Biochemist: The target is a GNAT family N-acetyltransferase from Alphaproteobacteria: MNVQPYLIGEGWIEVLDGNPTARDLFTRHYSNQHRRRGKAQPALIVGPGYKMVLITADGGAVCAWRNEKFRADGQDGVECAIYRREQGDLASRLLRTAMDLAWTRWPQTRLFTFVDPREVRPTMVKGPRGHLYPVFGYCFYQAGWRFAGTSQKRLHILECLPDRVAD

The starting minibinder is: QEFDEDEDKDFVELLIQLLLDEANGKMSAKEVLEKGQEALGADPNEVAHVFYSILYRYLPDDDEDDAELFAELEDAVNEMYAEFRENQ

The predicted pose of the binder on its target:
Amino acid sequence: MNVQPYLIGEGWIEVLDGNPTARDLFTRHYSNQHRRRGKAQPALIVGPGYKMVLITADGGAVCAWRNEKFRADGQDGVECAIYRREQGDLASRLLRTAMDLAWTRWPQTRLFTFVDPREVRPTMVKGPRGHLYPVFGYCFYQAGWRFAGTSQKRLHILECLPDRVAD
Amino acid sequence: QEFDEDEDKDFVELLIQLLLDEANGKMSAKEVLEKGQEALGADPNEVAHVFYSILYRYLPDDDEDDAELFAELEDAVNEMYAEFRENQ
Repeated sequence: MNVQPYLIGEGWIEVLDGNPTARDLFTRHYSNQHRRRGKAQPALIVGPGYKMVLITADGGAVCAWRNEKFRADGQDGVECAIYRREQGDLASRLLRTAMDLAWTRWPQTRLFTFVDPREVRPTMVKGPRGHLYPVFGYCFYQAGWRFAGTSQKRLHILECLPDRVAD
Repeated sequence: QEFDEDEDKDFVELLIQLLLDEANGKMSAKEVLEKGQEALGADPNEVAHVFYSILYRYLPDDDEDDAELFAELEDAVNEMYAEFRENQ
């Protein structure tokens, strides 16, 4: 019945997709982003394929990496399918440690994620010329990710290349 | 963490005017990118990020006239970003 989680350093524990703690975190934040759909809690948070589901020991954060062989969205690399933090270390610092784990499993790959600007509140950031502008997915930018365009569904695509974040 | 000064709103309107000028054929996609880089002090990728962010934050698309303008401005940002990507 219960499957033992892997202990991985850097504050994360790898668990099987379907771990109750990971599902609960995902559902609380997934429901907030998708509440108009009214869906029941899914049994798996990532689904089939090559993946890494991480939770913090206190259950305060979840990060899921997905490495799909075939993608309809035209993206290459390892997707951050889920990142949710309710408590623990800084969101960007936890994300950076999760990125190190993703690169341990899939070395030298592009990490990317989708951020829906219609579902998330932006962080207003002051640029080099002193003007404020909105940033969607701010914790990713603090962790060294950059804007990489938009999808056909007008999602922002954020990416982090391994050479941008020195080992 | 909203715009709370008139000068920030005036700056956003300036950036939107660049997109309008491109959409109306008064300015090329390359010129919009160059003026955006100058105004923001940012590389082309960050300029594209700011333009897309402003488009989704400030421009309504919920009636027919607003949706048409939104689509024209989105096309201008797409052309500007494509120009950058093709010249890499």

Structural biologist: Every structure and effect on binding here is computed, not measured.

Biochemist: What does Y52→L/D61→E do to the binder?

Structural biologist: Predicted binding is improved. Leucine keeps the contact with target F147 and trades T150 for H156. The longer glutamate forms salt bridges with target R118 and R154, where aspartate only grazed R154. Either replacement could be responsible, and both enter the parent sequence.

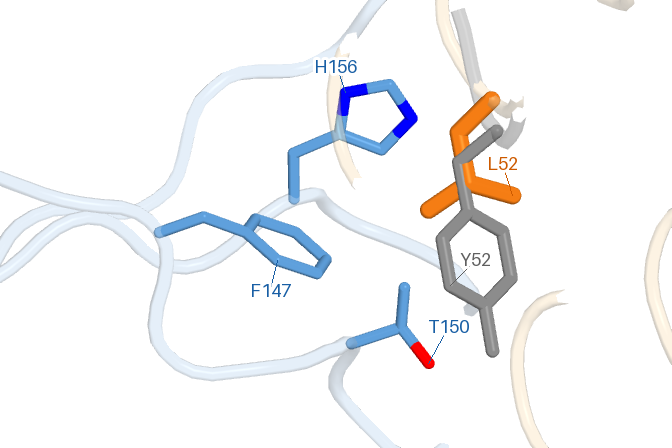
Y52→L beside target F147, T150 and H156, with the old side chain gray, the new one orange and target residues blue. Dashes in these pictures mark polar contacts in a single prediction; only those that persist from model to model count as bonds in the text.

Biochemist: What about Q1→N/R57→H?

Structural biologist: The pair is predicted to be helpful, and both are kept. Neither residue at position 1 holds a steady contact. In helix 3, histidine retains target P134 and adds P122, so its ring may suit these prolines, though that effect isn't isolated.

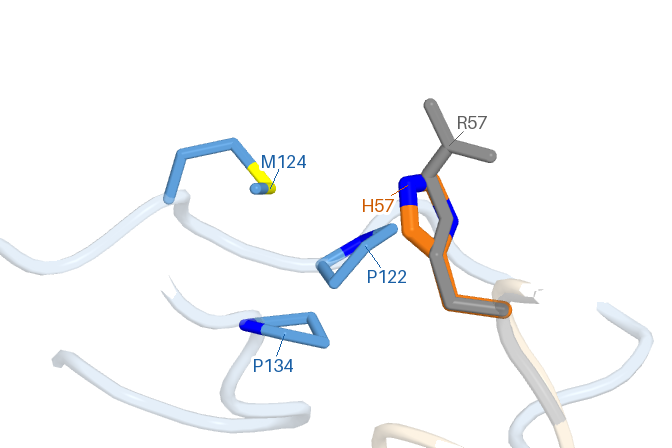
R57→H with target P122, M124 and P134.

Biochemist: And I54→T/R85→Y?

Structural biologist: Predicted binding is sharply reduced, so the parent sequence stands. Isoleucine rests against target P134, which the smaller, polar threonine scarcely reaches. Position 85 loses a marginal contact with target A148. Poorer hydrophobic packing is a plausible cause, but both residues changed.

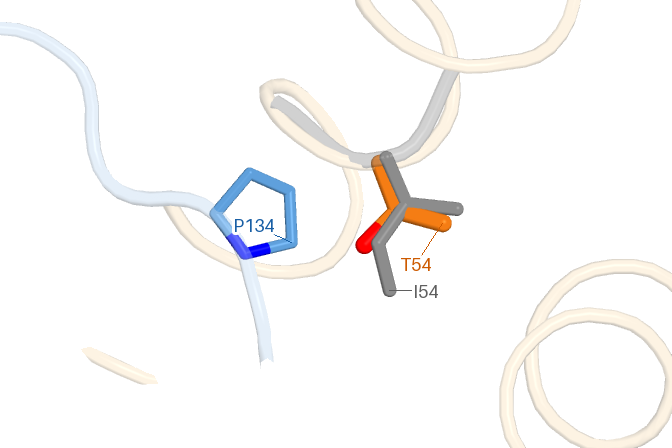
I54→T with target P134.

Biochemist: How does Y81→E fare?

Structural biologist: It is predicted to be harmful and is dropped. This helix 4 tyrosine lies along target F147, A148 and G149 and hydrogen-bonds to the F147 backbone. Glutamate loses that bond and the A148 contact, suggesting that the ring and hydroxyl fit better than a charge.

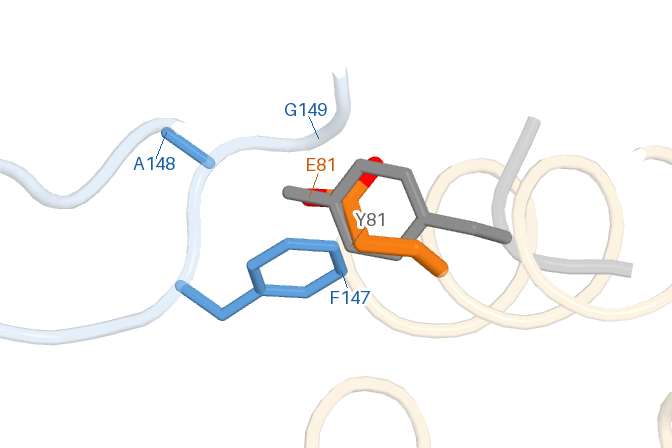
Y81→E with target F147, A148 and G149.

Biochemist: What happens with S53→G?

Structural biologist: Predicted binding is improved, and glycine joins the parent sequence. Serine's contacts with target P134 and F136 give way to a backbone hydrogen bond to H156. Binder K9 and F11 also gain backbone bonds with target L132. Glycine usually destabilizes a helix, but here removing the side chain may let the surfaces settle closer.

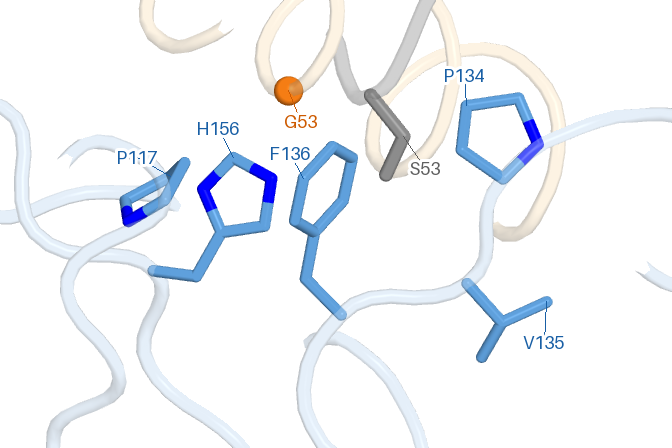
S53→G with target P117, P134, V135, F136 and H156.

Biochemist: And N45→Y/E46→I, in the same helix?

Structural biologist: Together they are predicted to be helpful, and both carry forward. Tyrosine gives up asparagine's bond to the target F147 backbone but stays against that residue, while contacting and hydrogen-bonding to R146. Isoleucine nestles against target Y133 and Y141, whereas glutamate only brushed Y133. Both plausibly bury more nonpolar surface.

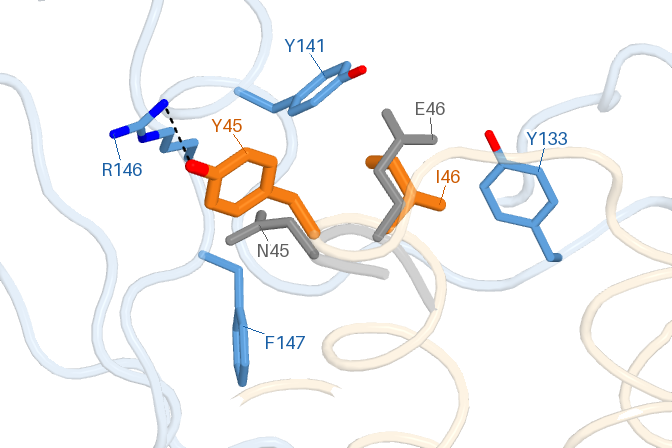
N45→Y/E46→I with target Y133, Y141, R146 and F147.

Biochemist: What does D8→F do?

Structural biologist: This mutant is predicted to be very harmful and is discarded. The loop aspartate touches target L132 and forms a salt bridge with K126, while phenylalanine finds no steady partner. Binder K9 and F11 lose their backbone bonds to L132 too, so the aspartate may anchor this stretch.

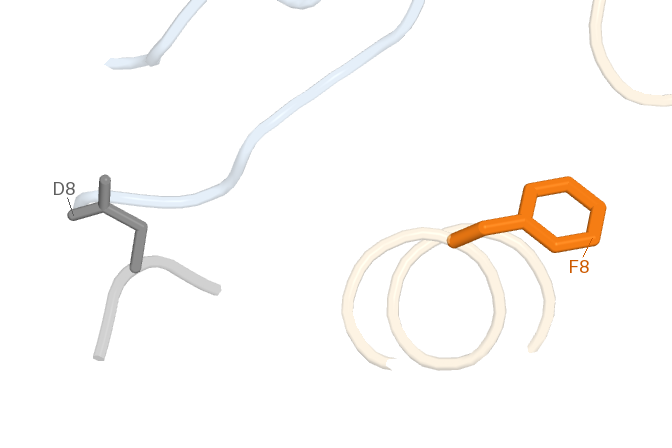
D8→F, with the old binder overlaid on the new pose and no target residue near enough to draw.

Biochemist: How about L14→I/E61→D?

Structural biologist: Predicted binding is essentially unchanged, and the parent sequence stays. In helix 1, isoleucine meets target H131 as leucine did. The shorter aspartate loses the salt bridge to target R154, apparently at little cost.

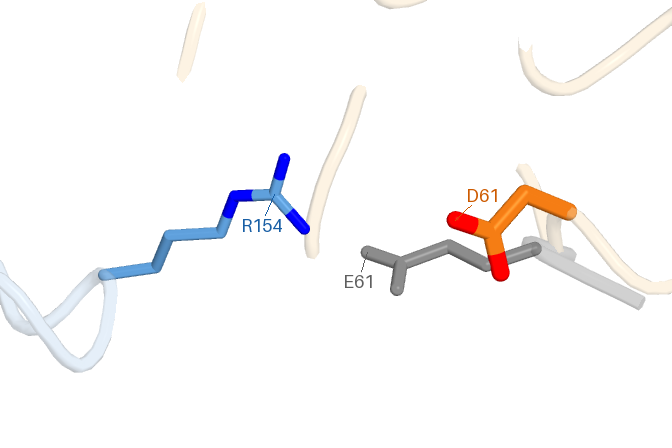
E61→D with target R154.

Biochemist: And the charge reversals K9→E/E61→K?

Structural biologist: Predicted binding is greatly reduced, so neither is kept. Position 9 preserves its contact with target H131 and its backbone bond to L132. Lysine at 61 loses the bridge to target R154, but so did aspartate. Charge repulsion might contribute, though the contacts don't settle the cause.

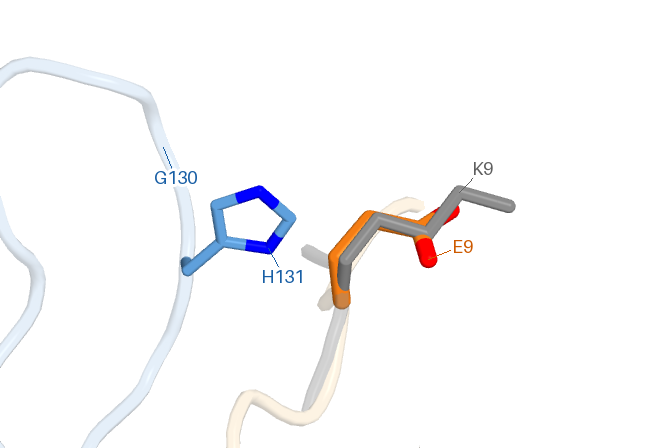
K9→E with target G130 and H131.

Biochemist: What comes of D10→E/E38→A?

Structural biologist: They are predicted to be strongly harmful and are set aside. Loop position 10 loses faint contacts with target M124, H131 and L132, and position 38 in helix 2 loses its backbone bond to R129. Binder K9 also lets go of target H131 and L132, hinting at a local shift that either replacement could cause.

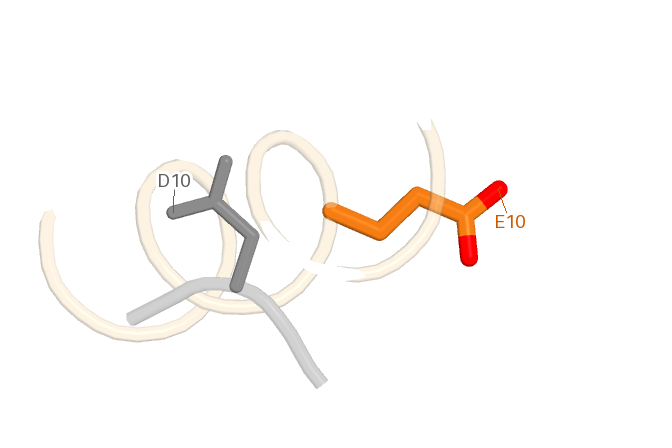
D10→E, with the old binder overlaid on the new pose and no target residue within drawing range.

Biochemist: What about A39→T/Y56→Q?

Structural biologist: Predicted binding is much reduced, leaving the parent sequence in place. Threonine loses alanine's backbone bond to target H131. In helix 3, tyrosine lies against target P117, R154 and H156; glutamine keeps P117 and hydrogen-bonds to H156 and the R154 backbone. Those bonds evidently don't make up for whatever the pair loses.

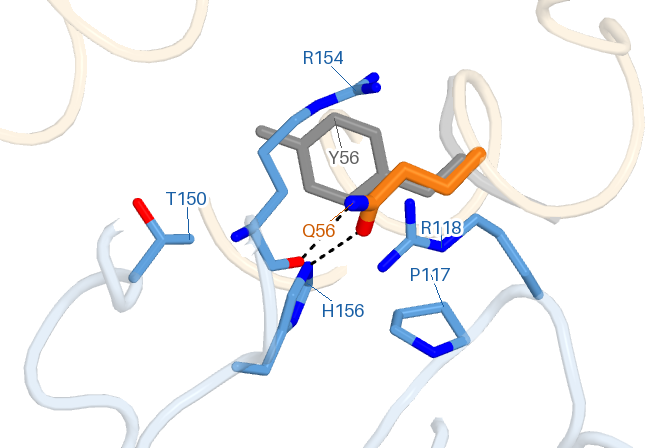
Y56→Q with target P117, R118, T150, R154 and H156.

Biochemist: And L14→E/E72→A?

Structural biologist: This mutant is predicted to be harmless, but isn't adopted. Position 14 exchanges its contact with target H131 for a salt bridge to R129, while position 72 has no steady partner either way. The new bridge may offset losses elsewhere, including that between binder D8 and target K126.

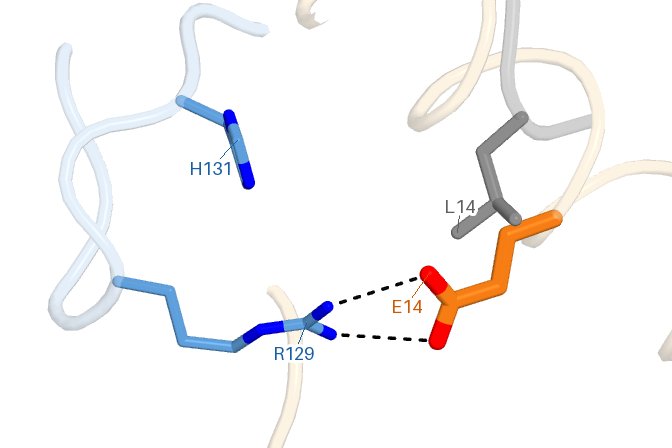
L14→E with target R129 and H131.

Biochemist: What does F11→L do?

Structural biologist: Predicted binding is steeply reduced, so phenylalanine stays. At the start of helix 1, it touches target H131 and Y133 and makes a backbone bond with L132. Leucine retains only H131, and binder K9 and L14 lose their hold on that histidine. The broad ring probably helps seat this segment.

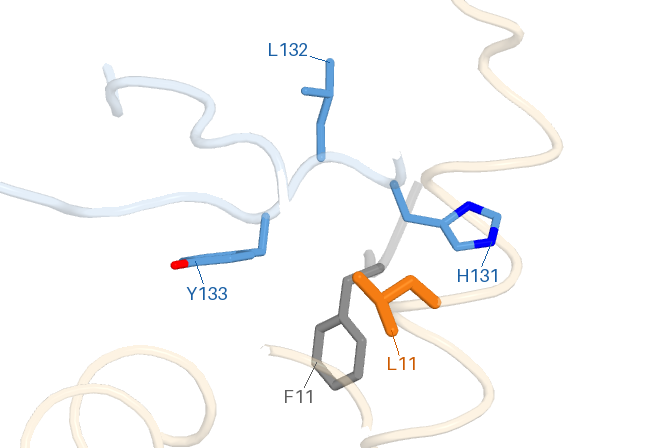
F11→L with target H131, L132 and Y133.

Biochemist: And E61→D by itself?

Structural biologist: It is predicted to be harmless, with no gain, and glutamate remains. The salt bridge to target R154 fades to a glancing contact and nothing else changes, so that bridge appears dispensable.

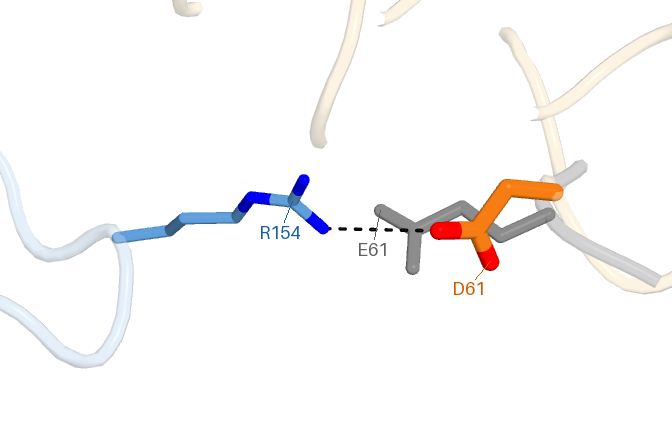
E61→D alone, with target R154.

Biochemist: How does Y45→R/Y56→R fare?

Structural biologist: The pair is predicted to be severely harmful and is dropped. Arginine 45 bonds to the target F147 backbone but sits near positive R146. Arginine 56 loses target H156 and approaches R118 and R154. Repulsion is a likely explanation, though either lost ring could also matter.

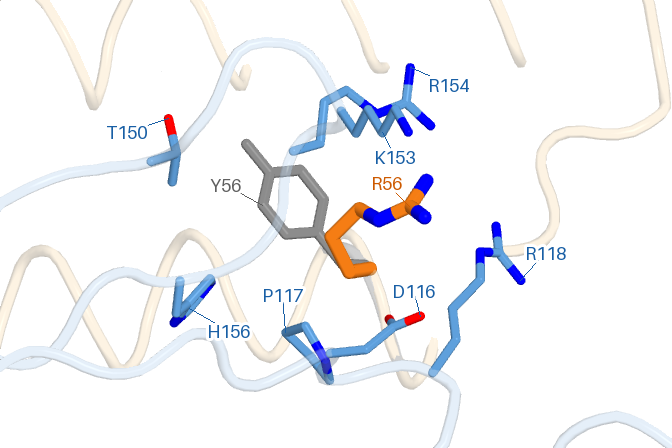
Y56→R with target D116, P117, R118, T150, K153, R154 and H156.

Biochemist: What about H49→N/Y56→I?

Structural biologist: Predicted binding is greatly reduced, and the parent sequence holds. Histidine, in helix 3, contacts target V135, F136, F147 and H156. Asparagine loses V135 and F147, despite adding a hydrogen bond to Y141. Isoleucine trades target H156 for R118. Flat rings may fill these sites better, but neither replacement is isolated.

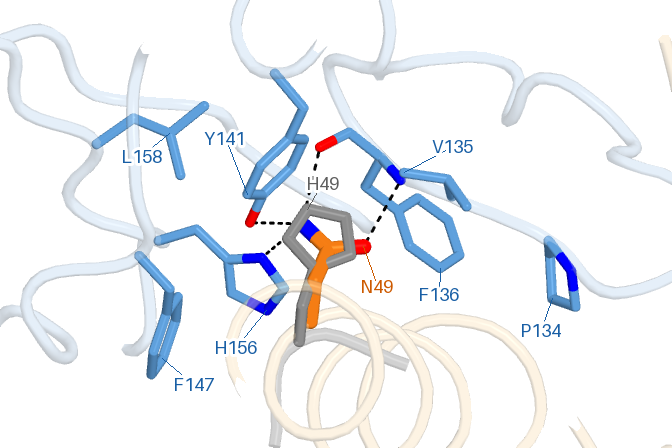
H49→N with target P134, V135, F136, Y141, F147, H156 and L158.

Biochemist: And F11→L/Y45→N?

Structural biologist: This is predicted to be very harmful, and neither is kept. Leucine now holds target L132 and Y133 but misses H131, again failing to span both rings. Asparagine regains the target F147 backbone bond and loses R146. F11→L alone already has a large predicted cost, so asparagine's share is unclear.

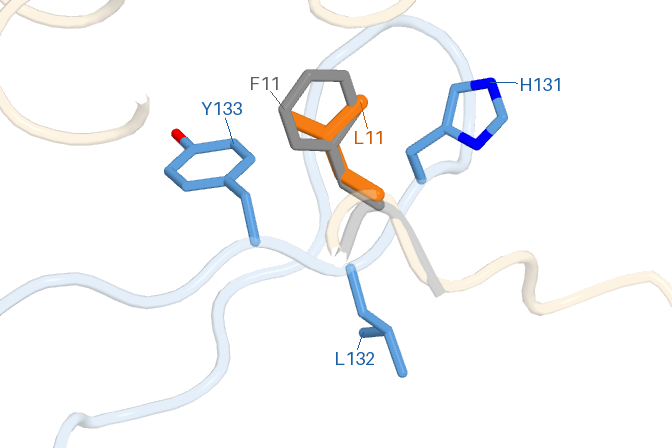
F11→L in the double mutant, with target H131, L132 and Y133.

Biochemist: Which design is best overall?

Structural biologist: The one carrying Q1→N/N45→Y/E46→I/Y52→L/S53→G/R57→H/D61→E. Its predicted binding is greatly improved over the start, and its interface is modelled with confidence: NEFDEDEDKDFVELLIQLLLDEANGKMSAKEVLEKGQEALGADPYIVAHVFLGILYHYLPEDDEDDAELFAELEDAVNEMYAEFRENQ

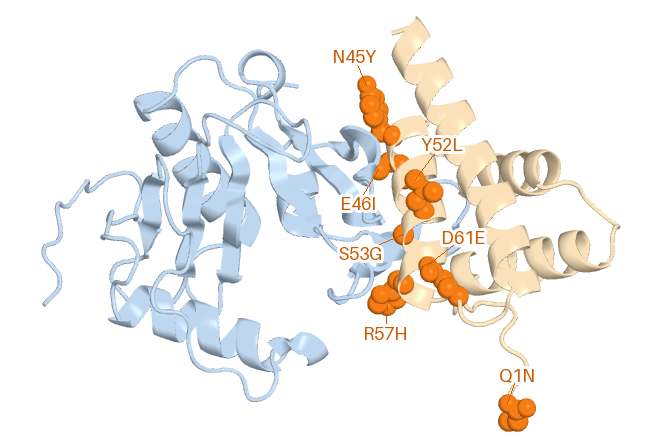
The final complex, with the target pale blue, the binder pale orange and side chains that differ from the start as orange spheres.

Biochemist: So what does this target want from a binder?

Structural biologist: The predictions favor a binder whose helix 3 covers the target's aromatic and proline residues, while its N-terminal segment pairs with the L132 backbone. Single replacements give the firmest guidance: aspartate at binder position 8 for target K126, phenylalanine at 11 across H131 and Y133, glycine at 53 by H156, and tyrosine at 81 along F147.

Paired replacements more tentatively favor rings at binder positions 45, 49, 56 and 57, and aliphatic side chains at 46, 52 and 54. Position 14 seems tolerant, and 61 accepts either acid. The predictions argue against positive charge near target R118, R146 and R154, against disturbing the binder residues facing R129 to L132, and against trading broad ring contacts for extra hydrogen bonds.